# Designing a minibinder against an alpha/beta hydrolase

The target is an alpha/beta hydrolase from Actinomycetes.

Target sequence: MKLDDTAPAVLALHTAAPTADWPAPSIDEVTLRKVTFAEDTDLASRVTVAARAIDEFGSPMHVLASGDDGAVAIRLAVTHPELVKSLVLADATSHTALGDVTADLTAVTVPALVVCAAPELNSDLTASQELAGQISNGVFVVMDRVERPAHRARPDSFNAWSDSFISIVEGLRGLA

Starting binder sequence: SSDEAAEEVLKYLEDLLEKSKEKYKEKIQLHIEMVKRAMDIGSFRLKLSEIVGNLKVTITLEKDEEGKITAEIEEEKLEN

The two are predicted to dock like this:
Amino acid sequence: MKLDDTAPAVLALHTAAPTADWPAPSIDEVTLRKVTFAEDTDLASRVTVAARAIDEFGSPMHVLASGDDGAVAIRLAVTHPELVKSLVLADATSHTALGDVTADLTAVTVPALVVCAAPELNSDLTASQELAGQISNGVFVVMDRVERPAHRARPDSFNAWSDSFISIVEGLRGLA
Amino acid sequence: SSDEAAEEVLKYLEDLLEKSKEKYKEKIQLHIEMVKRAMDIGSFRLKLSEIVGNLKVTITLEKDEEGKITAEIEEEKLEN
Repeated sequence: MKLDDTAPAVLALHTAAPTADWPAPSIDEVTLRKVTFAEDTDLASRVTVAARAIDEFGSPMHVLASGDDGAVAIRLAVTHPELVKSLVLADATSHTALGDVTADLTAVTVPALVVCAAPELNSDLTASQELAGQISNGVFVVMDRVERPAHRARPDSFNAWSDSFISIVEGLRGLA
Repeated sequence: SSDEAAEEVLKYLEDLLEKSKEKYKEKIQLHIEMVKRAMDIGSFRLKLSEIVGNLKVTITLEKDEEGKITAEIEEEKLEN
């Protein structure tokens, strides 16, 4: 048994494609696990794979997802709320190629951080802002003059938000 | 000046926290802590959204590259 098992545990979801890798968070403060989806797998099977990964890890995790994989994270939080501590979503919308999870948003009971890159002043952020706004405990952050996806284009800035959010959620759960 | 906007948002959230039912307090506290952490970040646009009973609250807090902070608090009563 290791005395350092109290570090926050994070599951990063990604699709095997150019959007794949997550930059390491401030690694010393987080235990990171990754799940890679093949491009031709559907929403339900991705949720099953992610839930199994958390079950095998053995404790609830914060879930990171970008783009269309945000729908997986959202559905996972709704159908397996006991496995998910929070959501961290990069450039996510609720209408995706994997499916439409708009109806799920009000059923998300965990905190959610949505970070969106705005490459130009007139970037359209409406869909991501609506996603965050429909989650009852949602936080929406815009990274101006950043190419999408935010977490790869400006990893240090993205991690500043995500690490702070995860730390706050961990602190609040400890008080409960 | 700039600190006034952030202080106004925090005061609003702290009052909301005090008046809200226990089941909403944890999420309001999350938003309080996010506002506090945002002050240490450079420029940003932050939008906080929460539903407390029949009240939908949207808070927009922005910090420009010169460090100027502005805030907007919107309330919407949800009927039915």

Nothing here is measured in a laboratory: all structures and all effects on binding are a model's predictions.

## The binder's loop, second helix and first strand

What does Glu65→Tyr do in a binder loop, where the glutamate forms a salt bridge with target Arg145? Predicted binding is essentially unchanged, and the starting sequence remains the working design, the one on which further replacements are made. Tyrosine rests against Arg145, which may compensate for the lost charge pair.

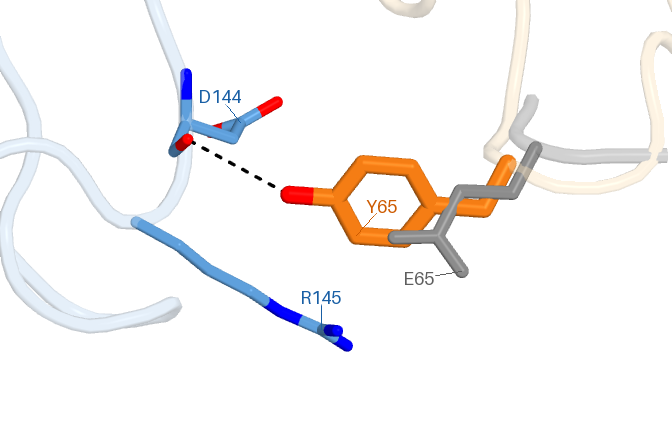
Glu65→Tyr beside target Asp144 and Arg145, with the old side chain gray, the new one orange and target residues blue. Only one of the repeated predictions is pictured each time, with dashes for its possible hydrogen bonds; the text counts only contacts that most of the models share.

What happens when Ala38→Phe is paired with Lys47→Asp? Binder Ala38, in the second helix, touches target Trp161; binder Lys47, in the first strand, contacts target Gln129 and Phe140 and shares a backbone hydrogen bond with the latter. Predicted binding is weaker, so the pair is dropped. Both new residues keep these partners, but binder Phe44 loses Trp161. The added ring may crowd the tryptophan's surroundings, though either replacement could be responsible.

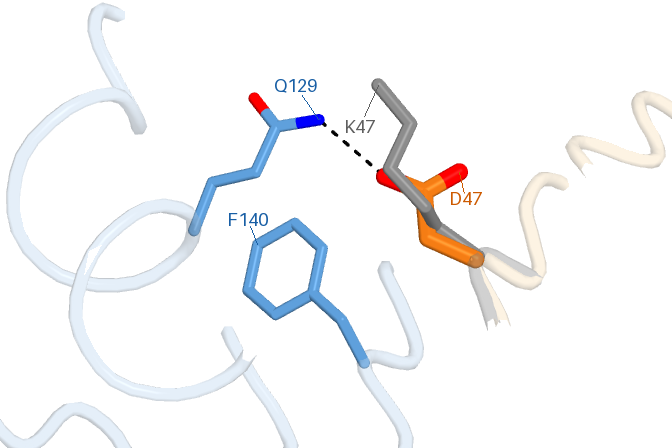
Lys47→Asp with target Gln129 and Phe140.

How do Leu46→Val and Lys56→Gln fare together? On the binder's first strand, Leu46 grazes target Val139, Phe140, Val141 and Trp161; on its second, Lys56 brushes target Gly133. The pair is predicted to be damaging and is not kept. Valine meets Trp161, glutamine has no lasting contact, and binder Leu30 trades target Pro111 and Ile168 for Val139. The helix may sit differently as a result of either replacement.

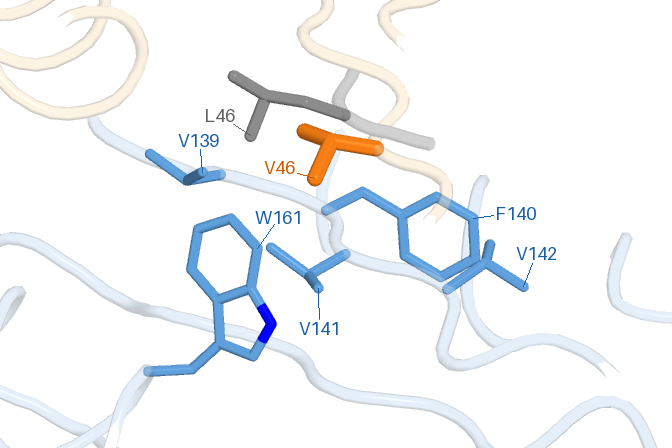
Leu46→Val among target Val139, Phe140, Val141, Val142 and Trp161.

What about Ala38→Leu alone, where the binder's alanine lies against target Trp161? Predicted binding is much weaker, and alanine stays. Leucine makes no consistent contact with the target. A methyl group probably fits this spot in a way that a longer, branched side chain cannot.

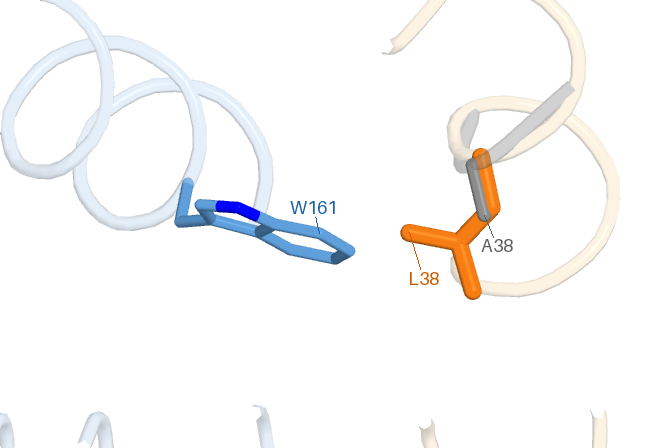
Ala38→Leu next to target Trp161.

And if Ala38→Leu comes with Glu26→Gly? In the binder's second helix, the alanine touches target Trp161 and the glutamate touches target Leu172. This design is predicted to be very damaging and is discarded. Leucine does reach Trp161 here, while glycine only skims target Asn137 and binder Glu65 loses its salt bridge. Glycine may loosen the helix, but leucine alone could account for the loss.

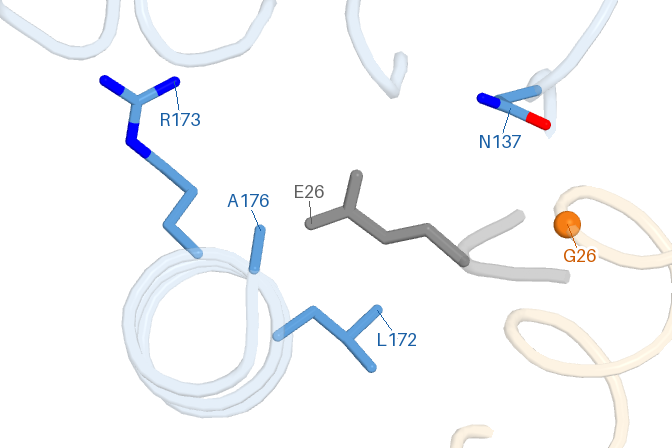
Glu26→Gly with target Asn137, Leu172, Arg173 and Ala176.

What follows from Leu30→Lys with Glu65→Gln? Binder Leu30 extends from the helix to target Pro111, Phe165 and Ile168, while binder Glu65 pairs with target Arg145. Predicted binding falls sharply, and neither is kept. Lysine hydrogen-bonds to target Asn137 but loses Phe165, and glutamine scarcely reaches Arg145. Because tyrosine at 65 gives up the salt bridge harmlessly, placing a charge in a hydrophobic patch is the likelier cause.

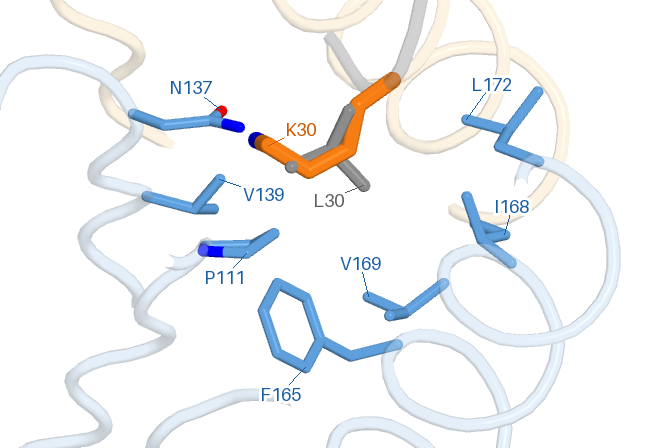
Leu30→Lys among target residues including Pro111, Asn137, Phe165, Ile168 and Leu172.

## Along the target's strand edge

What is the effect of Ser49→Phe in the binder's first strand? The serine touches target Gly133 and hydrogen-bonds to its backbone, while its own backbone pairs with target Gly138. Predicted binding is much stronger, and this becomes the working design. Phenylalanine preserves the backbone pairing and lies against target Ala132, Gly133 and Gly138. Binder Ile51 now meets target Ser136, and binder Lys56 bonds to the Gly133 backbone. Alanine and glycine leave room on a surface, which a flat ring probably covers better than serine.

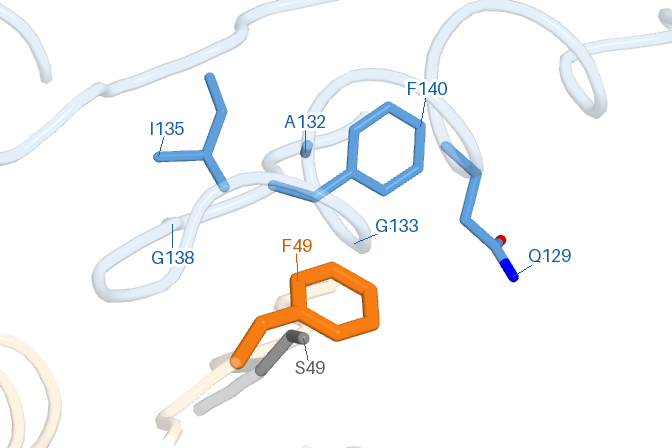
Ser49→Phe with target Gln129, Ala132, Gly133, Ile135, Gly138 and Phe140.

How does the same strand respond to Lys47→Arg and Ile51→Met? The lysine contacts target Gln129 and Phe140; the isoleucine touches target Ser136 and pairs with its backbone. The combination is predicted to be damaging and is set aside. Arginine adds a hydrogen bond to Gln129, but methionine lacks the Ser136 backbone bond, and binder Lys56 loses its bond to target Gly133. Looser strand pairing may be the cost, although the two effects cannot be separated.

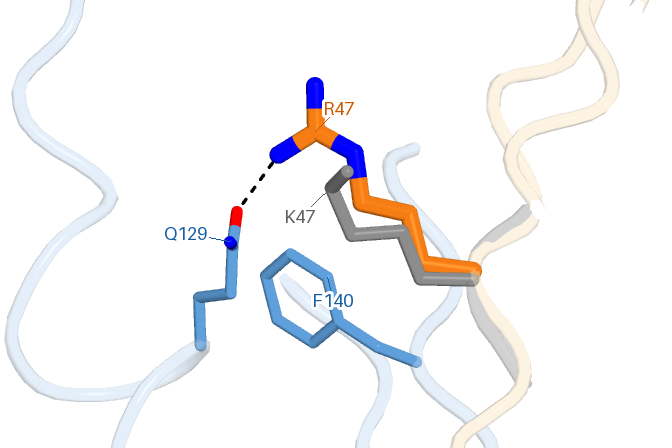
Lys47→Arg alongside target Gln129 and Phe140.

## The helix face and its adjoining loop

What comes of Arg37→Thr plus Ala38→Leu, at binder positions touching target Ser164 and Trp161 respectively? Predicted binding is far weaker, so the working design stands. Both contacts survive, but binder His31 and Ile51 lose hydrogen bonds to the target. Leucine is again the main suspect, perhaps displacing the helix; threonine's share is unknown.

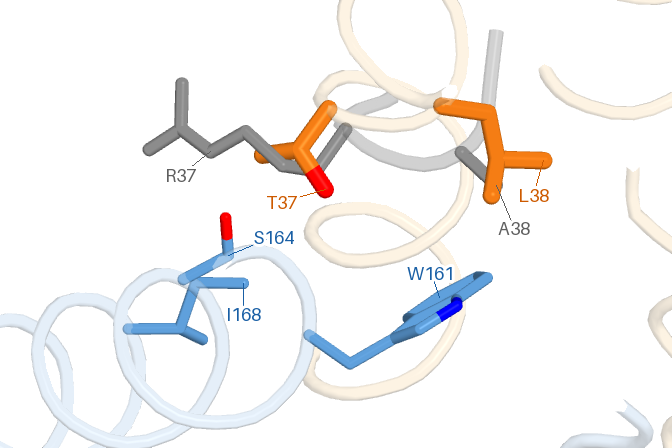
Arg37→Thr and Ala38→Leu facing target Trp161, Ser164 and Ile168.

What if His31→Phe in the binder's helix accompanies Glu50→Lys in its first strand? Both old residues hydrogen-bond to target Asn137, and histidine also bonds to the backbone of target Gly138. The pair is predicted to be severely damaging and is dropped. Lysine keeps its bond, whereas phenylalanine merely leans on target Asn137 and Val139, and binder Met34 loses Val139. The ring may intrude on a polar site, but the charge reversal could also matter.

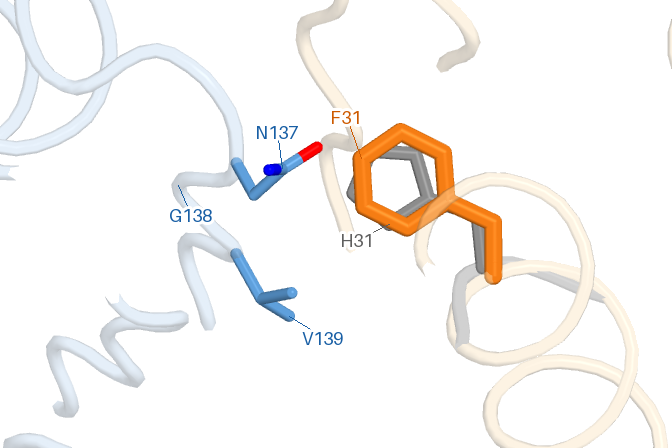
His31→Phe near target Asn137, Gly138 and Val139.

Does Glu33→Met matter, where the binder's glutamate rests on target Ile168? It is predicted to be tolerated, with no clear gain, and is not carried forward. Methionine keeps the contact, and binder Arg37 gains a hydrogen bond to target Ser164. The carbon stem of either side chain may be all that Ile168 needs.

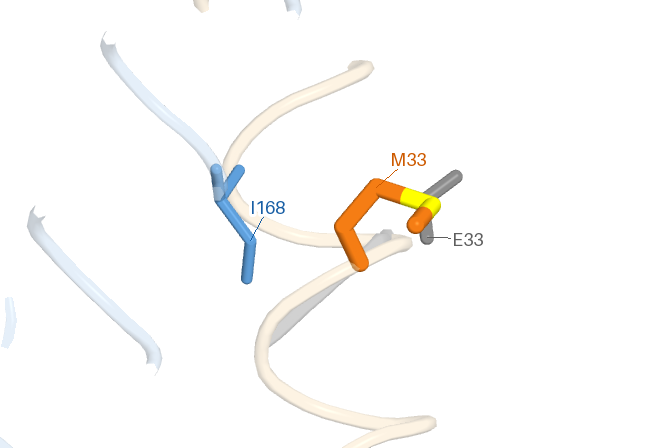
Glu33→Met beside target Ile168.

What results from Glu26→Asp with Ile41→Phe? The binder's helical glutamate touches target Leu172, and its loop isoleucine touches target Trp161. The pair is predicted to be advantageous, and both join Phe49 in the working design. Aspartate hardly reaches Leu172, phenylalanine spans target Ala160 and Trp161, and binder Arg37 bonds to target Ser164. Broader hydrophobic coverage by the ring is a plausible reason, though neither replacement is tested alone.

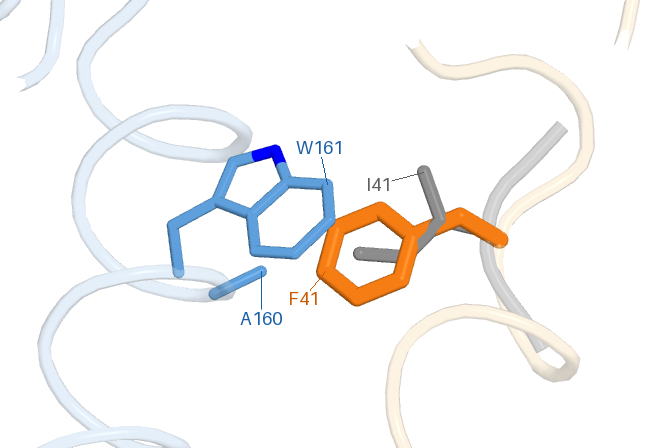
Ile41→Phe with target Ala160 and Trp161.

How does His31→Asn fare, given the binder histidine's hydrogen bonds to target Asn137 and Gly138? Predicted binding holds level, and histidine stays. Asparagine only brushes target Asn137 and Val139, and binder Lys27 loses its backbone bond to Asn137. These bonds therefore seem dispensable, so their loss alone is unlikely to explain the design containing Phe31.

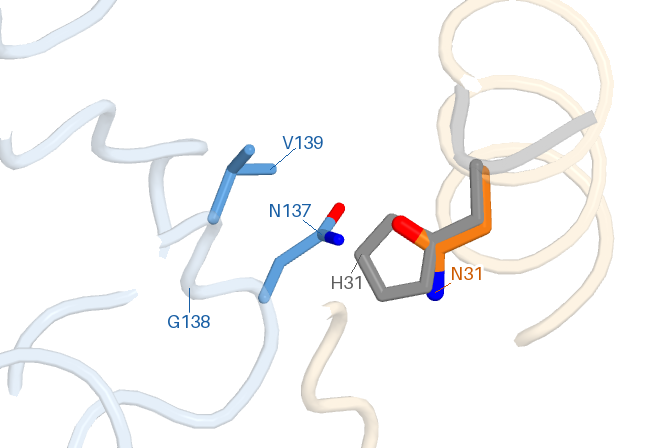
His31→Asn near target Asn137, Gly138 and Val139.

## The flanks of the helix and sheet

What does Asp26→Asn change, at a binder position in faint contact with target Leu172? The replacement is predicted to be neutral and is not adopted. Asparagine makes the same glancing contact, suggesting that the negative charge contributes little.

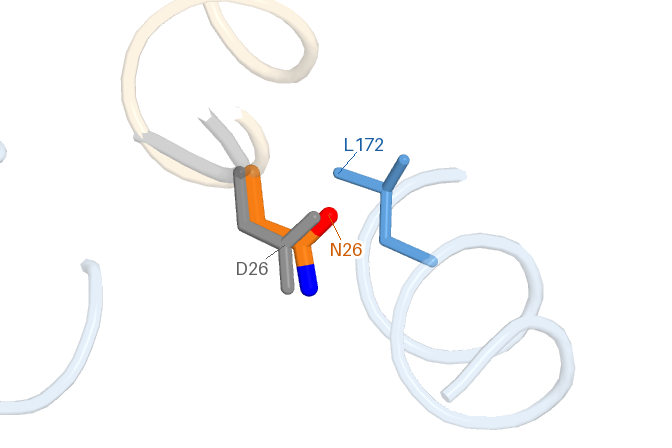
Asp26→Asn beside target Leu172.

What about Lys47→Thr, where the binder's lysine lies along target Gln129 and Phe140? Predicted binding is about the same, so lysine remains. Threonine gives up Gln129 but retains both the contact and the backbone bond with Phe140. It suits strands well, and probably preserves what matters here.

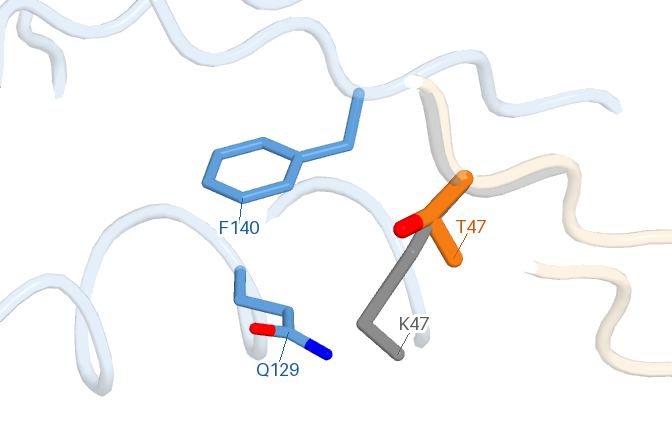
Lys47→Thr with target Gln129 and Phe140.

How does the binder take Asp26→Leu, where aspartate just grazes target Leu172? Predicted binding is much weaker, and the design is discarded. Leucine also only grazes Leu172. Elsewhere, binder Leu30 loses target Ile168, and binder His31 and Phe49 lose hydrogen bonds to target Asn137 and Gly138 respectively. The binder may shift, but the local contacts do not explain why.

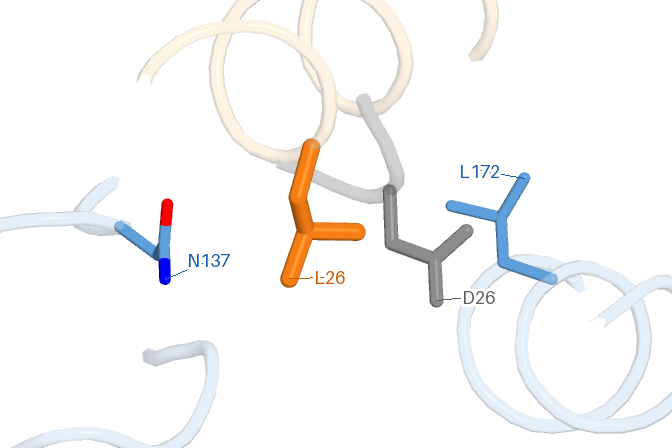
Asp26→Leu with target Asn137 and Leu172.

What happens when Ile69→Val is combined with Lys47→Thr? The isoleucine, in the binder's third strand, has no regular target contact; the lysine meets target Gln129 and Phe140. The pair is predicted to be tolerated, leaving the working design unchanged. Threonine again holds Phe140 and valine finds no steady partner, so this small trim probably has little bearing on the interface.

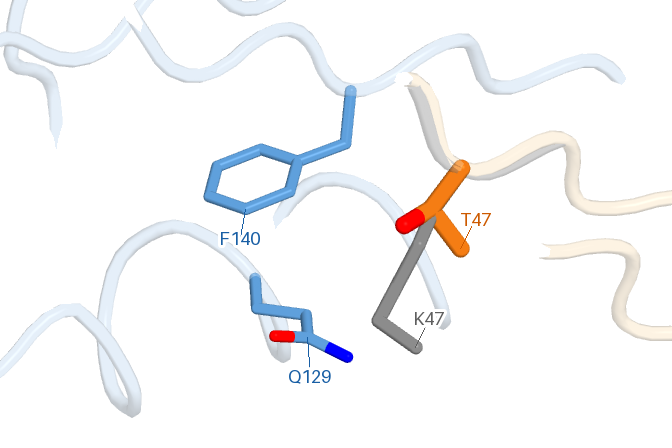
Lys47→Thr facing target Gln129 and Phe140.

Does Glu33→Gln make a difference where the binder's helix meets target Ile168? Predicted binding hardly moves, and glutamate stays. Glutamine maintains the contact, as methionine does, which suggests that charge is unimportant here.

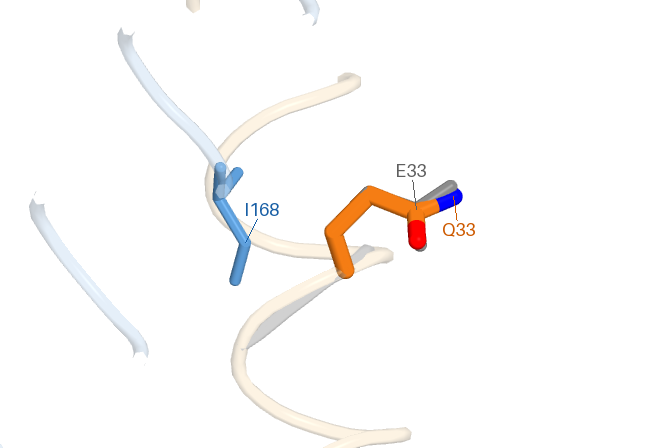
Glu33→Gln next to target Ile168.

## The whole interface

The best design overall carries Glu26→Asp, Ile41→Phe and Ser49→Phe. Its predicted binding is much stronger than that of the starting binder, and its interface is modelled with confidence.

Final binder sequence: SSDEAAEEVLKYLEDLLEKSKEKYKDKIQLHIEMVKRAMDFGSFRLKLFEIVGNLKVTITLEKDEEGKITAEIEEEKLEN

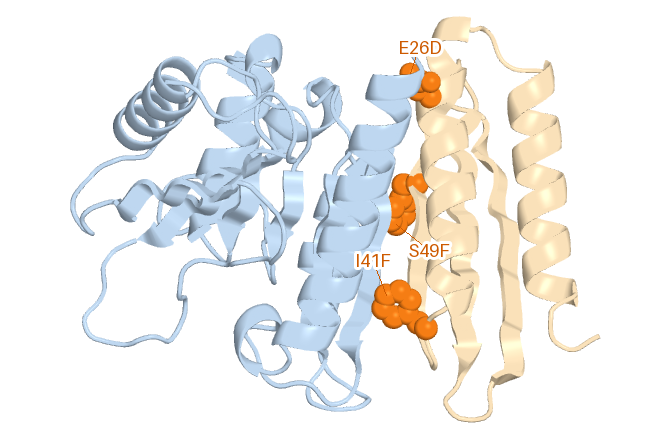
The final complex, with the target pale blue, the binder pale orange and side chains that differ from the start as orange spheres.

The predictions favor a binder strand whose residues 45, 47, 49 and 51 pair through their backbones with target Val142, Phe140, Gly138 and Ser136. Phenylalanine at 49, covering the small target residues Ala132 and Gly133, gives the clearest gain. Binder position 47 accepts lysine or threonine, while binder Arg45, never varied, forms a salt bridge with target Asp144.

Beside the strand, they favor hydrophobic side chains over target Trp161, Phe165 and Ile168. The binder supplies Leu30, a small Ala38 and probably benefits from a ring at 41, with its unvaried Met34 and Phe44 completing the patch. There is more freedom at binder position 33, which takes glutamate, glutamine or methionine, and at 65, which takes glutamate or tyrosine. Polar residues suit position 31 (histidine or asparagine) and position 26 (aspartate or asparagine).

The predictions argue most directly against leucine at binder positions 38 and 26. Lysine at 30 and phenylalanine at 31 or 38 also look unfavorable, though that evidence comes only from paired replacements.